# Side chains at the interface of a minibinder and a Tieghemostelium protein

A phenylalanine on the target's N-terminal helix sits among the side chains of two binder helices, while a binder loop reaches across to neighbouring strands and loops. The target is the glutathione-dependent formaldehyde-activating protein of Tieghemostelium lacteum, and the binder has 82 residues.

Target: MFEIHFNKHLLQTFKMSTTEDQQKQQLKTYNGSCHCKAITYEAEMDLSQGTGKCNCSICFKSRNWIAFIKDVNQFKLLTGKEMLGNYQFGKKTCTHHFCKACGVRVYLYGNMGNFDFICLNVPTIDNLSQKEFSELTIKCSNGASDDFYNQPEFFSHL

Starting binder: NKLMRVLLKVLALKERIRRNSWYMIPLKIKREFLEDIDSYYKILKKFKKKSKSKEDIELIEAAMKILKVLKEKVEDMPYYKQ

The two are predicted to dock like this:
């Protein structure tokens, strides 16, 4: 009796999972800007996939909260290319872009050799409410140890 | 029972993949996901051939369908070497 009831519940769980996968999430259009609005962009992405924070020194000092864009064609800089600051260090895998006027970090471009990508600074997105920002999943990674998969030992301050 | 253990492992694997779909992953982890998917699919195929229960067959087929979708998703995930 318990096993039969459990199996029925499990089948419903599998069927719902299949339906959710078939109704695959659609990319949404987001618009964003730095504080002074000199730099604006448009991005096609699915924020429900998650967002991230990292303990590496650049992310911690800049308070980065990122959303990952696997296909760089989903990102379009609309205005303010002349106001973009660029910062690279180390192996120069990533170029960190900030507004030269207001200092706000807007996005970074990265190249891992086998692919390139964009990471948005999530707070620069203009068409999300504070409630919607609060509902985003945030995963902390241990970039200080070049480990972007595992959570760091200490992360509540990130 | 052994079938239920595999079915629960499929759900756990789906959740692990979902949690890690937001970003790039280590190549080792990508390979581990694909190996687990293939392993669970083979095990479920064997259970399907031996099963006499219509309810069990429905569960097995649903799980195998999920594994096919997961394989496509994981194959598309960006990765880095460590």
């Amino acid at each position: 009796m318990f096993e039969i009831h459990f199996n029925k519940h499990l089948l419903q769980t599998f069927k719902m999972s299949t339906t959710e996968d078939q109704q695959k999430q659609q990319l949404k259009t987001y618009n964003g800007s730095c504080h002074c609005k000199a730099i604006t962009y448009e991005a096609e992405m699915d924020l429900s996939q998650g967002t991230g924070k990292c303990n590496c020194s650049i992310c911690f000092k800049s308070r980065n909260w990122i959303a990952f864009i696997k296909d760089v064609n989903q990102f379009k800089l609309l205005t303010g290319k002349e106001m973009l600051g660029n910062y690279q260090f180390g192996k120069k895998t990533c170029t960190h872009h900030f507004c030269k006027a207001c200092g706000v970090r807007v996005y970074l471009y990265g190249n891992m050799g086998n692919f390139d990508f964009i990471c948005l600074n999530v707070p620069t997105i203009d068409n999300l409410s504070q409630k919607e920002f609060s509902e985003l999943t945030i995963k902390c990674s241990n970039g200080a140890s070049d480990d972007f998969y595992n959570q760091p030992e200490f992360f509540s301050h990130l | 029972n052994k079938l239920m253990r595999v079915l629960l492992k499929v759900l756990a694997l789906k959740e692990r993949i979902r949690r890690n779909s937001w970003y790039m992953i280590p190549l080792k982890i990508k390979r581990e996901f694909l190996e687990d998917i293939d392993s669970y699919y083979k095990i479920l195929k064997k259970f399907k051939k031996k099963s006499k229960s219509k309810e069990d067959i429905e569960l097995i087929e649903a799980a195998m369908k999920i594994l096919k979708v997961l394989k496509e998703k994981v194959e598309d995930m960006p990765y880095y070497k460590q």

All structures and outcomes here were computed, not measured. Each variant was compared with its parent, the best design up to that point. Residues are the binder's unless marked as the target's.

## 1. S21F/L59I

Predicted affinity following S21F/L59I turned out unchanged. Position 21 only grazed target Q49 with either side chain. On helix 3, I59 traded target N7 and L10 for F14, apparently an even exchange. The starting design remained the parent.

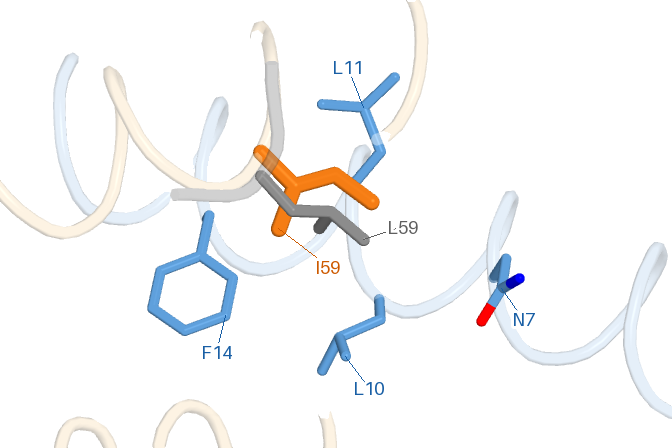
L59I beside target N7, L10, L11 and F14, with the old side chain gray, the new one orange and target residues blue. Throughout, dashed lines are the polar contacts of just the one model drawn; some don't hold up in repeat predictions, and the text doesn't count them.

## 2. L11Y/Y80H

Introduced into the binder, L11Y/Y80H compromised predicted affinity. Y11 touched target T13 and F14 just as leucine had. H80 moved to target M112, losing the tyrosine's packing and backbone hydrogen bond at target F148, the likelier cost. Neither was kept.

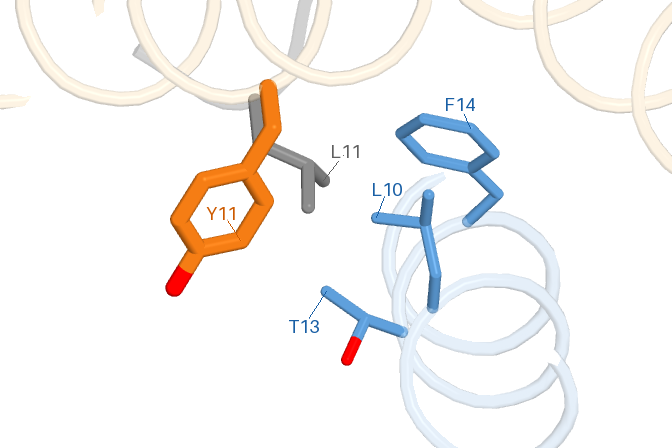
L11Y with target L10, T13 and F14.

## 3. E58P/P78I

With E58P/P78I introduced, computed affinity fell. Both positions kept their partners, although Y80 lost its hydrogen bond to target F148. Proline may also have strained helix 3, since it cannot donate a backbone hydrogen bond. The parent stayed.

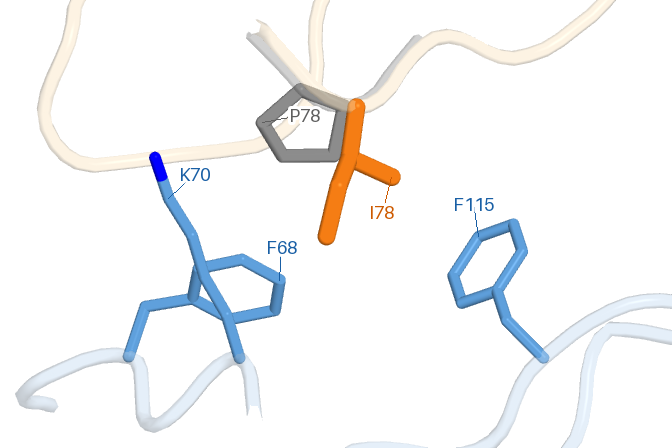
P78I with target F68, K70 and F115.

## 4. L8F/M24P/L59I/I66L

L8F/M24P/L59I/I66L seemed favorable to predicted binding, and this became the parent. F8 settled against target F6, I59 added target F14, and L66 reached beyond F14 to target S17 and T18. In the loop, P24 kept target F68 and M112 but lost F115 and F117. Fuller nonpolar coverage of the target helix plausibly helped, though no substitution was isolated.

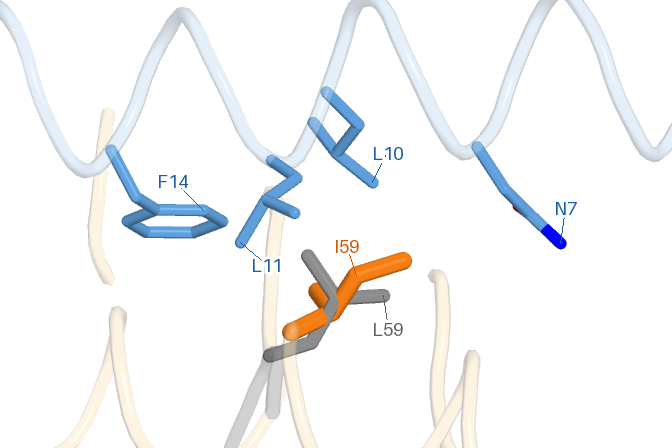
L59I with target N7, L10, L11 and F14.

## 5. K14V/R19Y/Y23F/P78I

K14V/R19Y/Y23F/P78I left the binder on par with the parent in modelled binding, and was not adopted. V14 lost the salt bridge to target E20, but R18 paired with target E20 and D21. Y19 gained packing around target K139 and Y149, while F23 and I78 kept their contacts. Gains and losses may have cancelled.

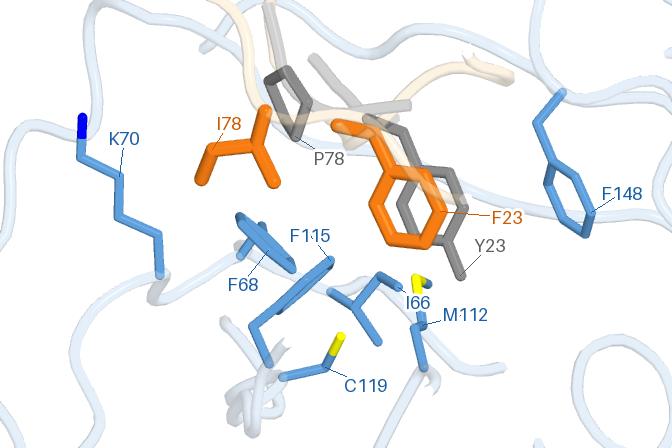
Y23F and P78I near target F68, K70, M112, F115 and F148.

## 6. K14V/W22F/Y23G/L66R

In the K14V/W22F/Y23G/L66R variant, predicted recognition was poorer than in the parent. F22 still lay on target G50, T51 and G52, but lost the tryptophan's reach to target I66 and K139. G23 gave up nearly all its packing, and V14 its salt bridge. A new bridge from R66 to target D21 apparently could not compensate, and the set was dropped.

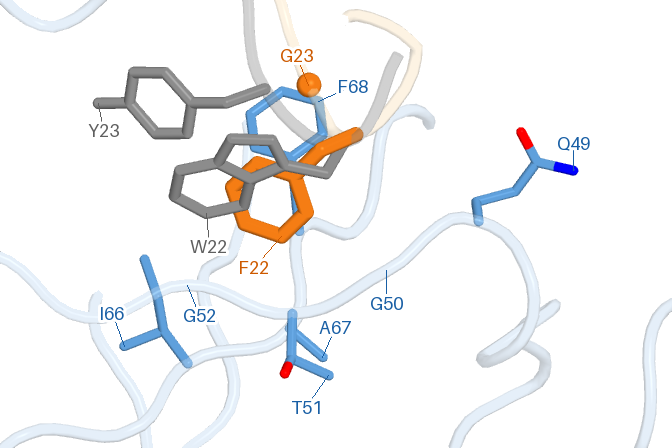
W22F and Y23G near target Q49, G50, T51, G52, I66 and F68.

## 7. L7E/S21L/Y79W/Y80I

Predicted affinity following L7E/S21L/Y79W/Y80I turned out far lower, so the parent stayed. E7 put a charge against nonpolar target L10 and F14, and I80 left target F148 for M112 and F115. Either could have outweighed the new contact between W79 and target N114. L21 remained peripheral.

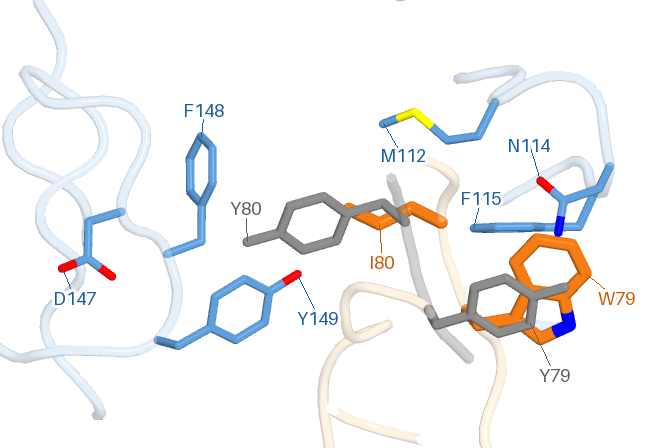
Y80I and Y79W near target M112, N114, F115 and F148.

## 8. Y23F/K65N

Introduced into the binder, Y23F/K65N conserved predicted affinity, and was not carried forward. F23 retained target F68, M112 and F148, suggesting the hydroxyl was dispensable. The shorter N65 drew back from target T18 at no evident cost.

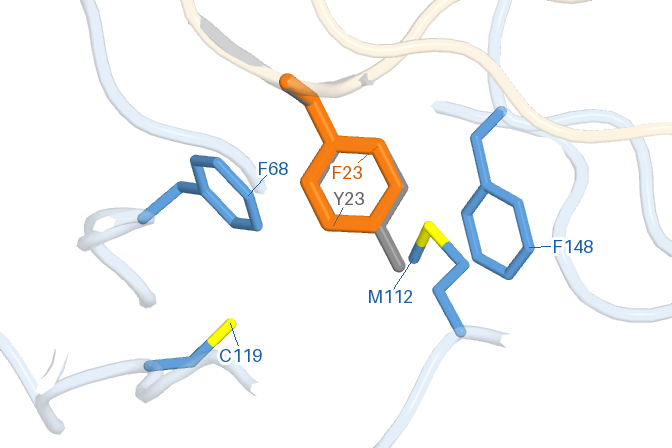
Y23F with target F68, M112 and F148.

## 9. A62L/A63M

With A62L/A63M introduced, computed affinity fell. On helix 3, L62 reached target K15 and M63 stayed on target F14, but V10, L11 and I59 each lost a partner on the target helix. The added bulk perhaps wedged the helices apart. Both alanines were retained.

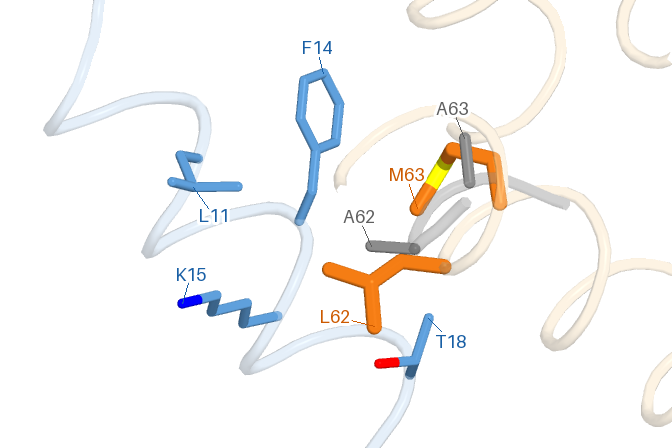
A62L and A63M with target L11, F14, K15 and T18.

## 10. S21Q/A62G

S21Q/A62G seemed unfavorable to predicted binding and was set aside. Both positions remained marginal contacts, and L66 lost target T18. The contacts explain little, although glycine could have loosened helix 3.

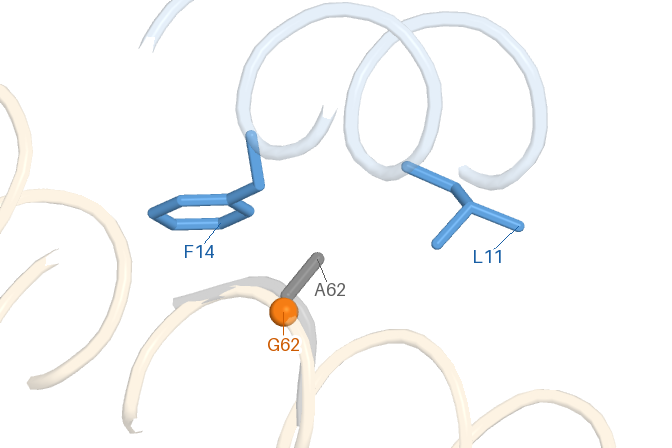
A62G with target L11 and F14.

## 11. N20D/P26A/F33I/K73R

N20D/P26A/F33I/K73R made the binder far inferior to the parent in modelled binding, and was discarded. In the parent, N20 and P26 lay against target Y149, F33 grazed it, and K73 paired with target D21. The variant could not be placed reliably on the target, so its contacts and the culprit are unknown.

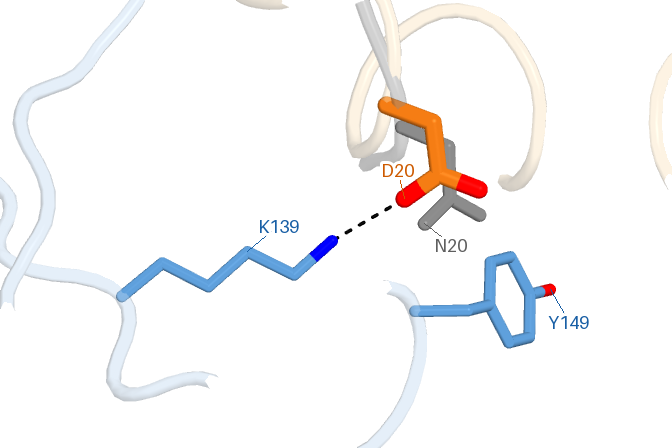
N20D with target K139 and Y149.

## 12. K14R/Y23M/P78Q

In the K14R/Y23M/P78Q variant, predicted recognition improved, making it the new parent. Lysine had bridged only to target E20, whereas R14 engaged both E20 and D21 and hydrogen-bonded to target S17. Arginine's broad guanidinium group suits such an acidic patch and is a plausible source of the gain. M23 kept only target F68, and Q78 kept target K70 and F115.

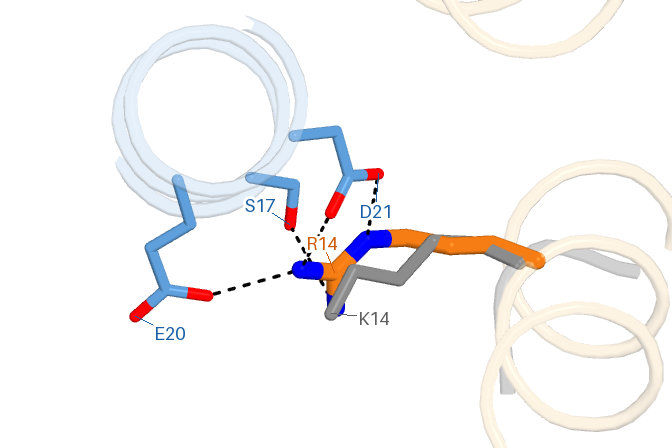
K14R with target S17, E20 and D21.

## 13. V69H/Y79M

Predicted affinity following V69H/Y79M turned out far lower, and neither was kept. H69 preserved valine's packing on target D21 and Q22 and added hydrogen bonds to their backbone, while position 79 stayed peripheral. M4 lost target F6 and K73 lost target D21, but these changes hardly explain so large a drop.

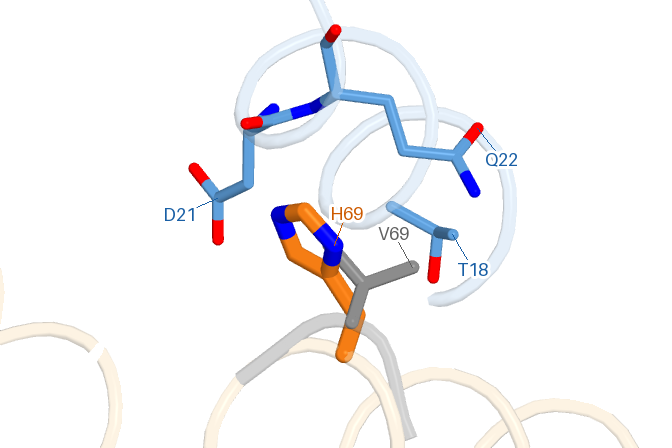
V69H with target T18, D21 and Q22.

## 14. R14V/L66Q/Q78P

Introduced into the binder, R14V/L66Q/Q78P compromised predicted affinity. V14 forfeited the arginine's salt bridges, and Q66 exchanged packing on target F14 for hydrogen bonds to target S17 and D21, apparently a poor trade overall. P78 kept the same partners. The parent stood.

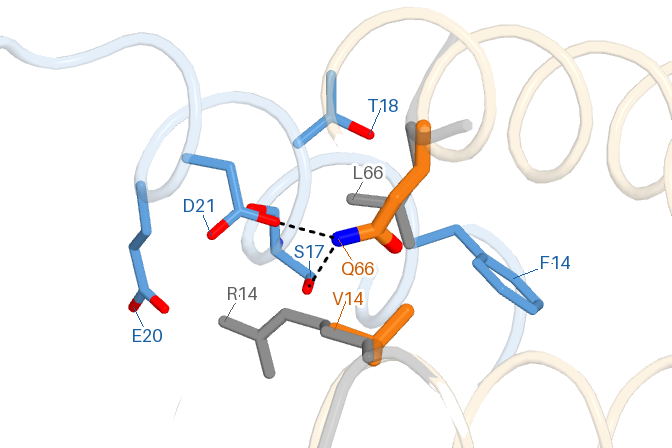
L66Q and R14V with target F14, S17, T18, E20 and D21.

## 15. N20F/W22Q/K65N

With N20F/W22Q/K65N introduced, computed affinity fell sharply, and the set was dropped. Q22 touched only target Q49, abandoning the surface from target G50 to G52, along with I66, F68 and K139. F20 added target F148, and N65 withdrew from target T18. Since K65N had been tolerated earlier, the missing indole ring is the leading suspect.

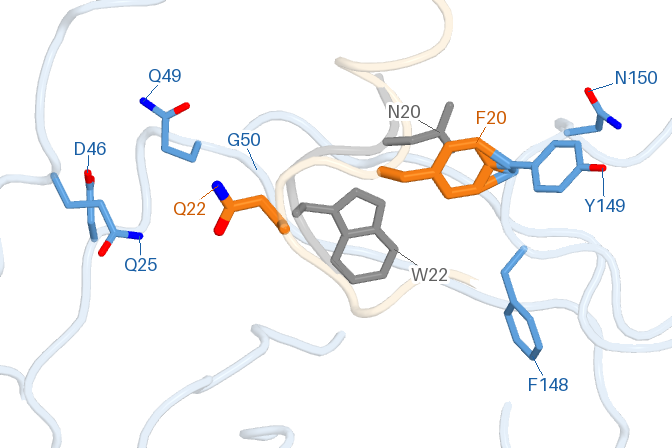
W22Q and N20F near target Q49, G50, F148 and Y149.

## 16. R14V/R19H/Q78P

R14V/R19H/Q78P seemed unfavorable to predicted binding, leaving the parent in place. V14 again lost the acidic pair, and H19 only brushed target K139. P78 held its contacts, but W22 and M23 came off target F68. As in variant 14, the effects of R14V and Q78P could not be separated.

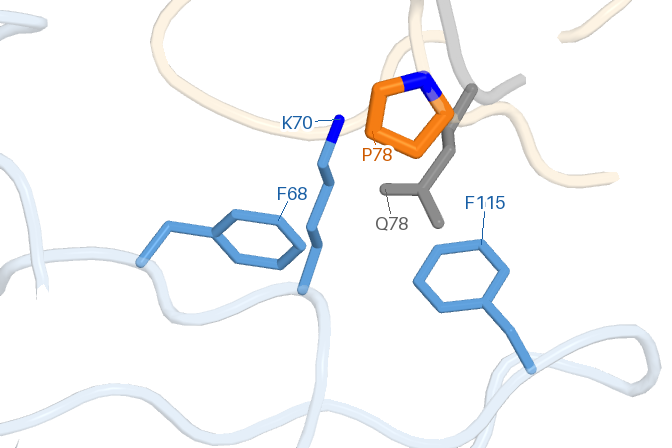
Q78P with target F68, K70 and F115.

## 17. L7A/N20D

L7A/N20D made the binder superior to the parent in modelled binding, and was kept. A7 still touched target F14, and A62 now packed there too, perhaps because the smaller residue allowed a closer fit. D20 added a hydrogen bond to target Y149 while keeping its packing. N20D had also been in variant 11, so its effect may depend on the accompanying substitutions.

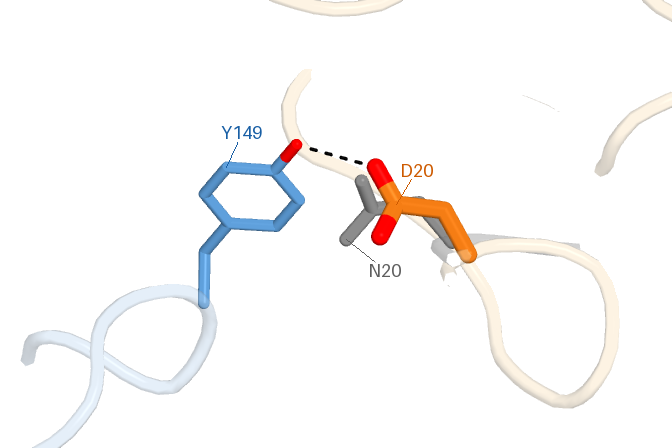
N20D with target Y149.

## What the predictions favor

Variant 17 was the best overall, combining variants 4, 12 and 17. Its interface was confidently modelled, and its predicted binding was far better than the starting design's.

Final binder: NKLMRVAFKVLALRERIRRDSWMPIPLKIKREFLEDIDSYYKILKKFKKKSKSKEDIEIIEAAMKLLKVLKEKVEDMQYYKQ

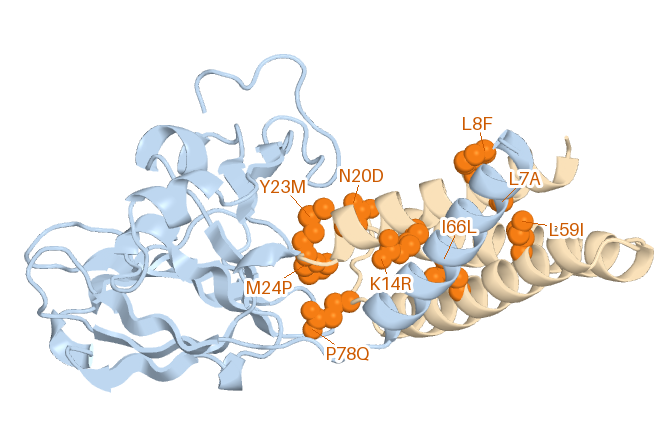
The final complex, with the target pale blue, the binder pale orange and side chains that differ from the start as orange spheres.

On the target helix, the predictions favor a close nonpolar fit around F14, supplied by binder A7, V10, L11, I59, A62, A63 and L66, with F8 on target F6. Further along, target S17, E20 and D21 suit arginine at binder position 14, supported by R18. On the strands, the broad ring of binder W22 appears important over target G50 to G52 and F68. Target Y149 takes nonpolar packing from binder positions 23, 25, 26 and 29, plus a hydrogen bond from D20.

Most substitutions came in groups, so the cautions are inferences. The predictions discourage replacing W22 or Y80, putting a charge at position 7 or a polar residue at 66, enlarging the alanines at 62 and 63, and placing proline or glycine in helix 3. Extra hydrogen bonds, as with Q66 and H69, did not guarantee better predicted binding.